Our target is an HxlR-family transcriptional regulator from Microbacteriaceae: MTITDASARRPATPADLSDTAAGFDACDAPPACDVENSEARIVRDLLSRVGDKWSLLVIRMLHEHAMRFTELHRSIDGISHRMLTQTLRNLERDGLVSRTSYPEIPPRVEYAATDLGRSLALPVLGLVEWASANHASITSARDAFDAARD

Our starting point is a 92-residue minibinder: SSDEDEEELLLQFAIDGVEELVKTPRFNSEQKVRILARVAKHIKNDPVHDAIDEALRKILEMPDGKNNPKVKAIAEAIFRRIRRWRRRRRRQ

This is the structural model for those sequences.
Amino acid sequence: MTITDASARRPATPADLSDTAAGFDACDAPPACDVENSEARIVRDLLSRVGDKWSLLVIRMLHEHAMRFTELHRSIDGISHRMLTQTLRNLERDGLVSRTSYPEIPPRVEYAATDLGRSLALPVLGLVEWASANHASITSARDAFDAARD
Amino acid sequence: SSDEDEEELLLQFAIDGVEELVKTPRFNSEQKVRILARVAKHIKNDPVHDAIDEALRKILEMPDGKNNPKVKAIAEAIFRRIRRWRRRRRRQ
């Protein structure tokens, strides 16, 4: 099917081409034009946090009250100082944990779960429920896969 | 083992999720009790069931849960499910 050259609707005038070029220039502000790509990256980063055991452990420990770094480190078996530092930095950057420095001598620094951070427990509950509901199906698939190998 | 430690931690985080479910404005009371019904059915754990019991009592006091026959019927079914499961576990 050859669509006739309906593009002959009208010859472009110099003003039309100028307006078209100006329209392209009007949308060169990357942050505003890129909002949905930014949303997808945020979603991916948060899903990564849900899969990261250290992030969930920290949010859980901070659920009820603020804690100092050394209290957190002591409460989470097996986490290194470096890993806890990185985990707290990532959680603070995402707005899931807050860091407060009190002007004492020496300064006292405390971490706490934000309302956003505590709210992450709700989607995690959904994943735990889903996994529990499908446990038999997943186990059967794993057993079949493993039995097929020598 | 770390697998048992991680399972226990996920169950503790699920308790936090039940508490958050009560507070969230994202769902009405009927939606909340329907979610709790699925959780009670699929997560068979005494501390999680304790959290569900408390959550149900709070939801039954909310404006859209109070005097709501659907919410009340679902909540009662969940209470019965939890009691029966606990009775079987105690017998070992």

The site is mostly helical. One stretch of the target offers K53, L56, L57, R60 and H63, with E64 on a loop. Another runs from R118 to A133 and includes the hydrophobic A121, L122, V124, L125 and V128, along with the acidic E129. The binder meets them mainly with its first helix, helped by its second helix and nearby loops.

Every structure and outcome here is a computed prediction, untested by experiment. Mutations are always in the binder, and each mutant is built on and compared with the best design so far, which we call the reference.

We begin with L10F, E20L and L21F. Predicted recognition of the target is poorer than in the reference. On the first helix, F10 reaches target V128 more fully, while L20 and F21 keep their predecessors' partners, target S119 and L122. Binder T24, however, loses touch with L122. The added bulk may crowd this end of the site.

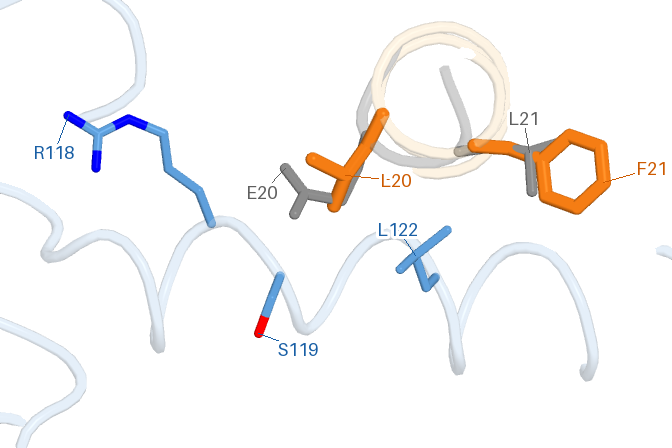
E20L and L21F beside target R118, S119 and L122, with old side chains gray, new ones orange and target residues blue. These views use one predicted model apiece and draw its polar contacts as dashes; the text goes by what most predictions agree on, which may be fewer bonds.

Next come F13V, E30L and N67D, which are expected to strengthen the complex. In the first helix, F13 spreads across target L56, I59, R60, A121 and V124; valine keeps only A121 and V124. Binder D16 also stops resting against target R60. Positions 30 and 67 have no lasting target contact before or after. Perhaps a compact side chain lets the helix sit more comfortably, though no single mutation can take the credit. All three carry forward into the new reference.

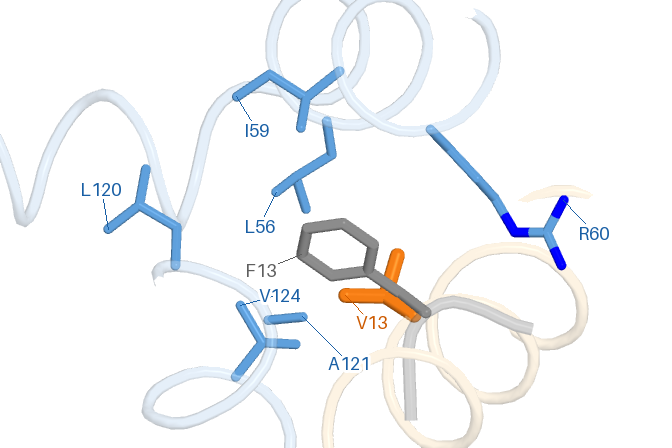
F13V among target L56, I59, R60, A121 and V124.

With A14Y, V39Y and H42N, the complex is predicted to be far less tight, and the binder cannot be placed reliably. In the reference, A14 and second-helix V39 both lie by target L125, where tyrosines may not fit. H42 hydrogen-bonds to target E129 and rests against S132 and A133, a reach that asparagine may lack.

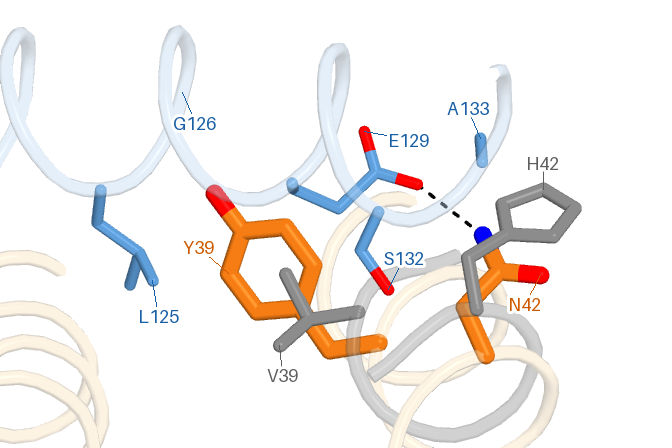
H42N and V39Y near target L125, E129, S132 and A133.

Now take E7R, R34K, V39A and R80E. Engagement with the target likely intensifies. Only position 39 contacts the target steadily: valine presses against target L125 and E129, whereas alanine just brushes them. Meanwhile, binder A14 settles against L125. Trimming one side chain may let its neighbor approach, although the three charged substitutions could contribute too. This mutant, with all four mutations, becomes the reference.

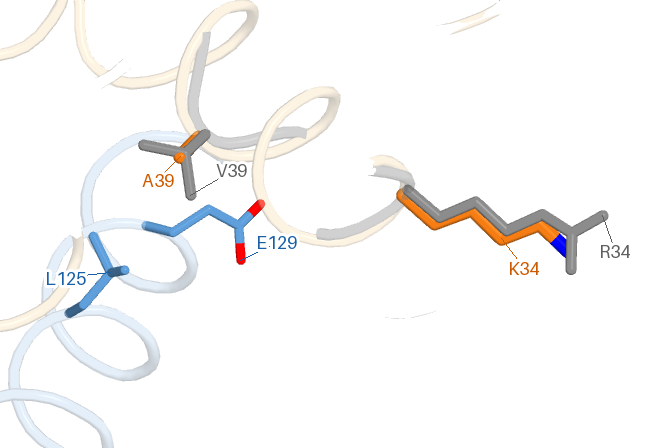
V39A and R34K, with target L125 and E129.

Following Q12N, G17S, R26F and I43N, the target is predicted to be bound much worse, with no dependable binding geometry. In the reference, Q12 hydrogen-bonds to target R60, G17 skims target A121, L122 and L125, and I43, just past the second helix, lies against target V128 and E129. R26 has no lasting partner. A shortened hydrogen-bonding arm and polar groups beside hydrophobic surface are all plausible costs.

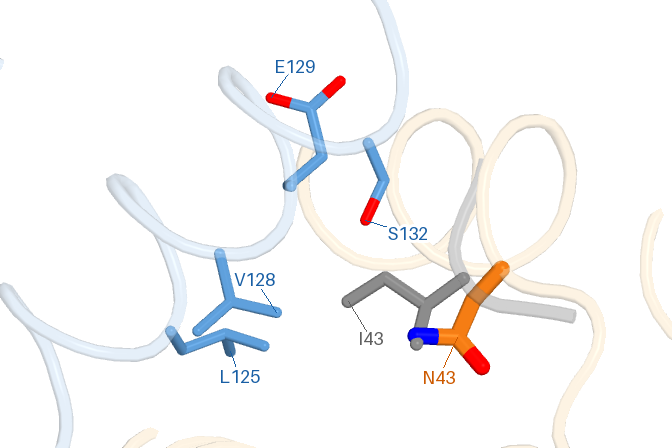
I43N laid onto the reference pose, near target L125, V128, E129 and S132.

In the L11M, K44D and A73R mutant, the binder's modelled hold is about the same. None of the original residues contacts the target steadily, and of the new ones only M11 grazes it, at V128. Binder Q12 loses its hydrogen bond to target R60, and A14 eases off target L125, apparently at little net cost. We keep the reference.

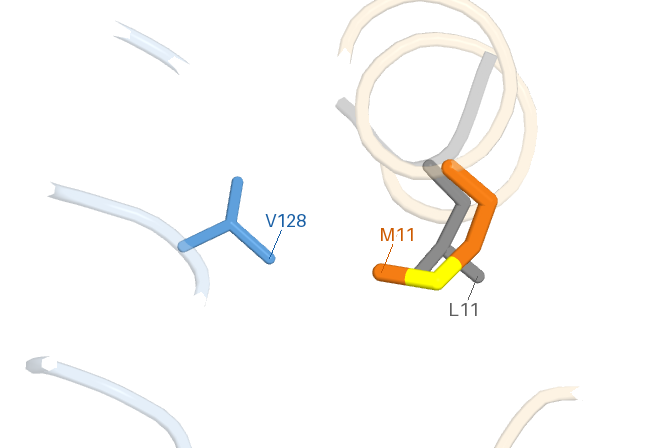
L11M beside target V128.

With G17M, R38K and I43L, predicted recognition is much poorer, and the binder's position is uncertain. Methionine needs room where glycine sits close to target A121, L122 and L125. The other mutations look conservative, but both alter residues that touch target E129, and leucine branches differently from the isoleucine that also meets target V128.

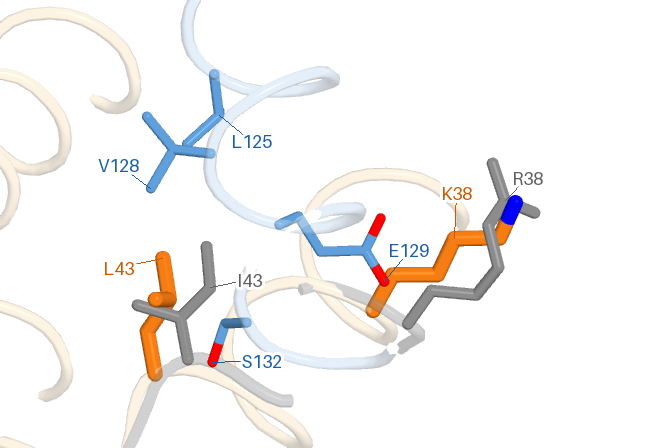
I43L and R38K near target L125, V128, E129 and S132.

E19S, R26K, H42I and I43V are expected to weaken the complex greatly. S19 removes an acid from beside the target's acidic E64, and K26 stays clear of the target. I42 and V43 keep their neighbors, but isoleucine cannot make histidine's hydrogen bond to target E129, and binder E20 slips off target S119. The missing hydrogen bond is a reasonable suspect, as is the shorter side chain at 43.

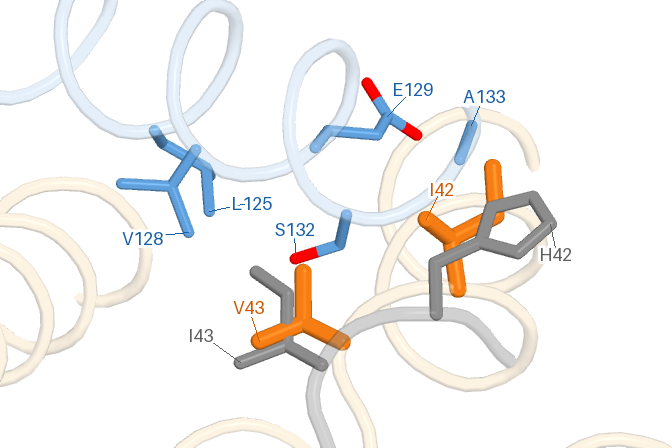
H42I and I43V against target V128, E129, S132 and A133.

The complex with L9M, E19Q, L21M and R38N is predicted to be less tight. M9 still meets target K53, L56 and L57, M21 still meets target L122, and Q19 lightly touches target H63 and E64. N38 stays against target E129 but lacks arginine's complementary charge, and binder A14 loses its seat on target L125. Similar neighbors need not mean an equally good fit.

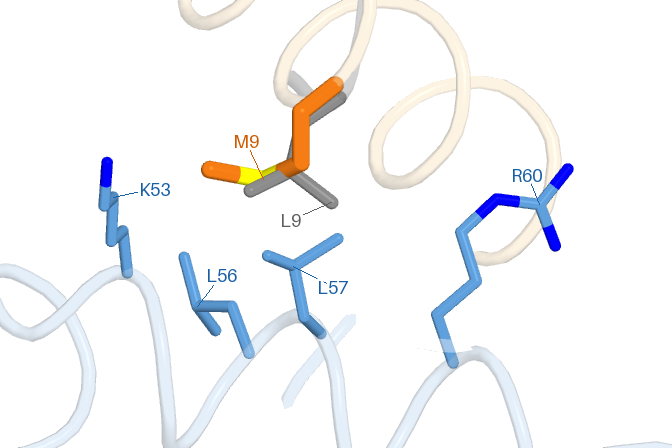
L9M against target K53, L56, L57 and R60.

With E6A, A14L and E20Q, engagement likely fades sharply. A6 gives up a light contact with target K53. L14 keeps target L125 and V128, but binder I43 loses V128, as though leucine were wedging it away. Q20 remains by target R118 and S119, without a negative charge to complement the arginine.

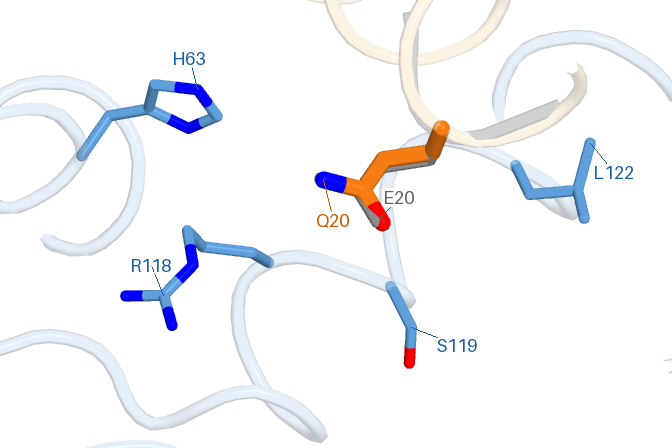
E20Q near target H63, R118, S119 and L122.

Following L11A, V13W, V18I and E54A, we expect the target to be bound worse. Positions 11 and 54 stay out of steady contact, and I18 touches target L125 as valine does. Tryptophan keeps target V124 and reaches L56 and R60 but gives up A121, while binder A14 loses target L125. As with phenylalanine, a large ring at 13 may hold the helix away from the surface.

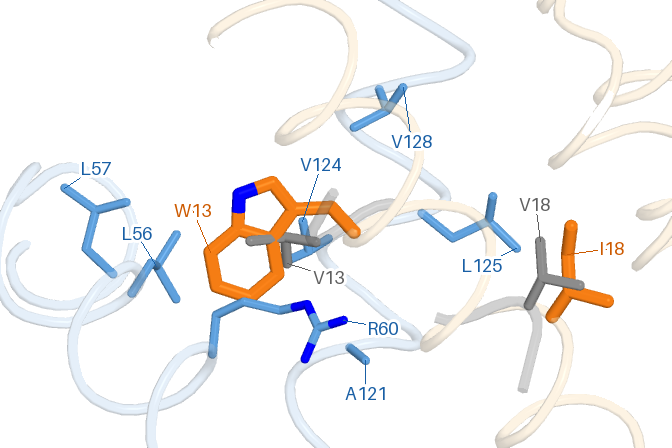
V13W and V18I among target L56, R60, A121, V124 and L125.

In the L10E, D16N, G17A and F27Q mutant, the predicted hold is far weaker, and no convincing arrangement emerges. In the reference, L10 brushes target L56, V124 and V128, an unwelcoming place for a charge. D16 leans on target H63, and loop residue F27 grazes target L122. Even alanine may be too large at 17, though the accompanying mutations leave that open.

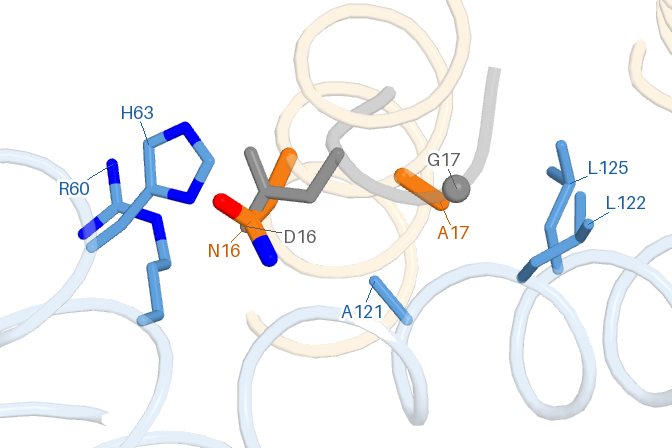
D16N and G17A near target R60, H63, A121, L122 and L125.

With E6T, L9G and R26Y, predicted recognition is much poorer. T6 loses its light touch on target K53, and Y26, like the arginine, finds no steady partner. The clearest change is at 9, where leucine covers target K53, L56 and L57 and glycine merely skims R60. That removes hydrophobic contact and may also loosen the first helix.

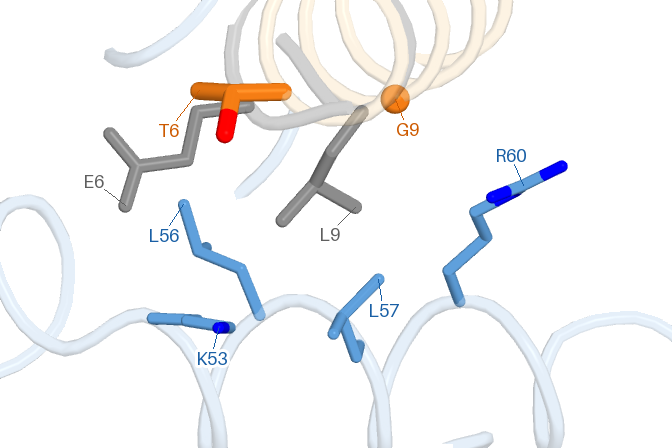
L9G and E6T near target K53, L56, L57 and R60.

E6K, E19H, E20P and L21M are expected to weaken the complex severely, leaving the binding mode unresolved. Lysine puts a positive charge where E6 approaches target K53. Proline removes the acid beside target R118 and tends to break helices, so it could also disturb position 21 on target L122. Any benefit from losing the acid near target E64 is not apparent.

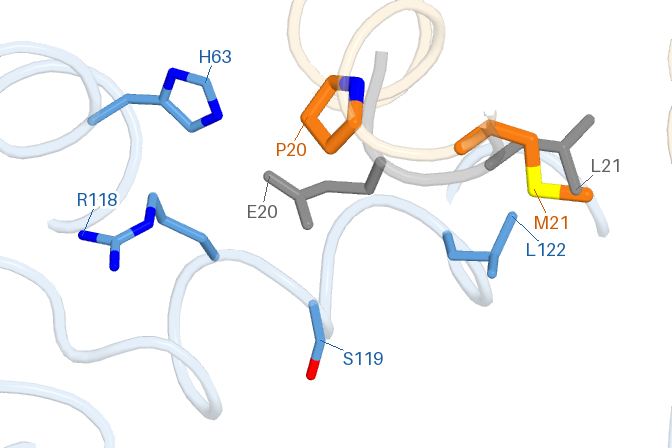
E20P and L21M laid onto the reference pose, near target R118, S119 and L122.

The complex with L9Y, L10E and A14K is predicted to be far less tight, and its geometry is unreliable. Tyrosine may overfill leucine's place by target L56 and L57. The other mutations bring charges toward hydrophobic surface: position 10 borders target V124 and V128, and position 14 sits on target L125 and V128. Burying a charge there would probably be costly.

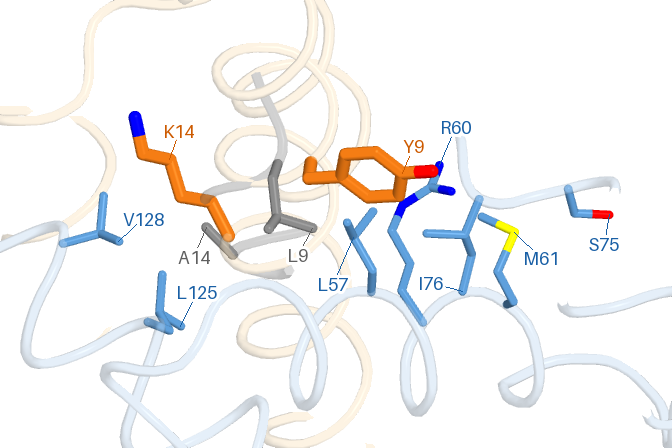
L9Y and A14K laid onto the reference pose, near target L57, R60, L125 and V128.

With D16H, E19D and A39G, engagement likely fades. H16 keeps target H63 and adds R60, although it gives up a negative charge near that arginine. The shorter D19 withdraws from target E64. G39 still brushes target E129 but no longer L125. Position 39 may want a small side chain rather than none, since alanine also supports a helix better than glycine.

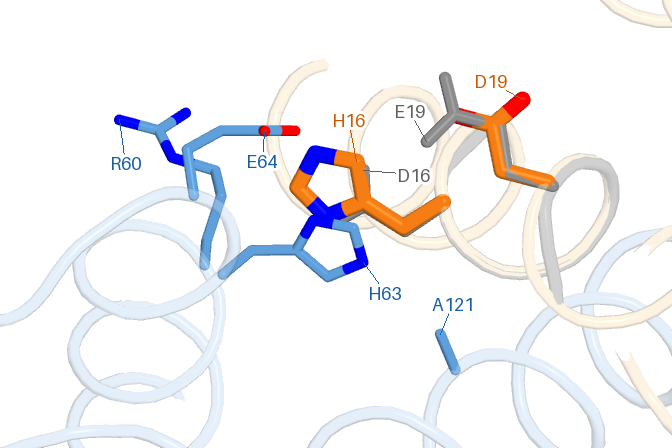
D16H and E19D near target R60, H63 and E64.

Following L9V, E20D and L21N, we expect much worse binding, and the binder finds no trustworthy placement. Valine may fall short of target K53, L56 and L57. Aspartate keeps the charge but has less reach toward target R118 and S119, and asparagine offers a polar group where leucine meets target L122.

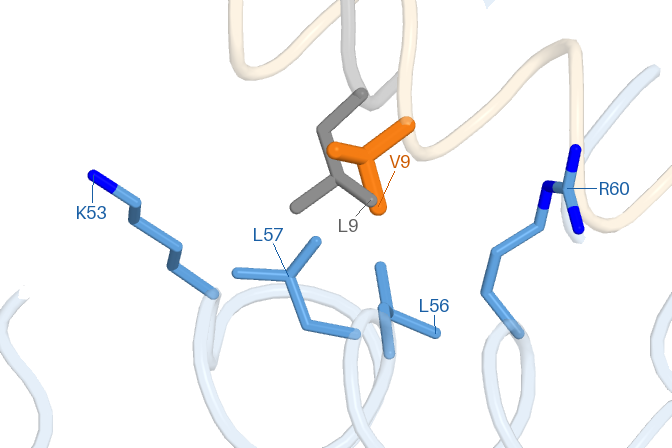
L9V beside target K53, L56, L57 and R60.

In the E6L, V13K, A14S and E20K mutant, the predicted hold is far weaker, and the docking is again uncertain. In the reference, V13 and A14 together cover target A121, V124, L125 and V128, a surface poorly suited to lysine or serine. The mutant also removes the acid near target K53 and puts a positive charge by target R118, where repulsion is plausible.

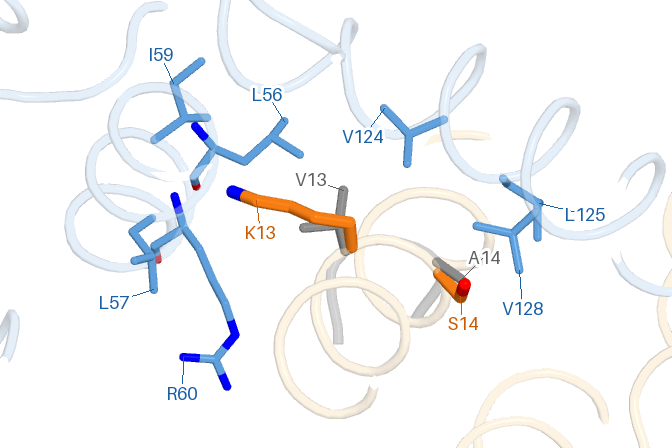
V13K and A14S laid onto the reference pose, near target L56, R60, V124, L125 and V128.

The best design overall therefore carries E7R, F13V, E30L, R34K, V39A, N67D and R80E. It is predicted to bind better than the starting design, with a confidently modelled interface.

Here is its sequence: SSDEDERELLLQVAIDGVEELVKTPRFNSLQKVKILARAAKHIKNDPVHDAIDEALRKILEMPDGKDNPKVKAIAEAIFERIRRWRRRRRRQ

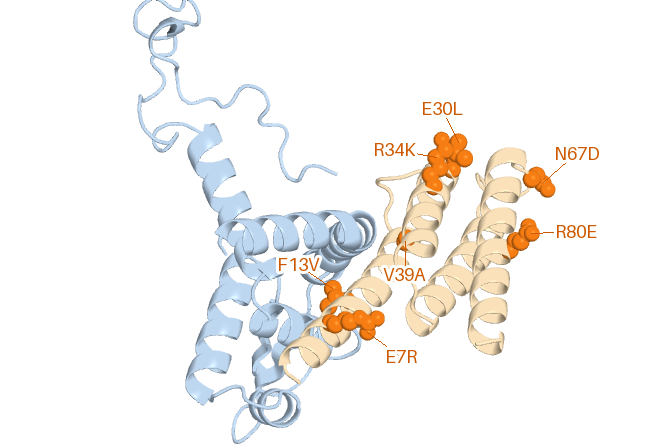
The whole final complex, with the target pale blue, the binder pale orange and side chains that differ from the start as orange spheres.

So what does this target want? Mutations always come in groups here, so each preference is an inference. The predictions favor a compact, nonpolar binder face over target A121, L122, V124, L125 and V128: valine at 13, alanine at 14, glycine at 17 and alanine at 39. Around it they favor hydrophobic side chains of moderate size, with L9 on target L56 and L57, V18 on L125, L21 on L122 and I43 on V128.

At the rim, they favor complementary polar groups: binder Q12 toward target R60, D16 by H63, E20 by R118, and R38 and H42 at E129. E6 near target K53 also seems worth keeping. Binder E19 beside target E64 looks unfavorable, yet no mutant that replaces it comes out ahead.

The predictions argue against large rings at 13, 14 and 39, any side chain at 17, charges at 10, 13 or 14, and glycine or proline in place of the helical contact residues. On this surface, a close fit with small side chains appears to count for more than reaching extra target residues.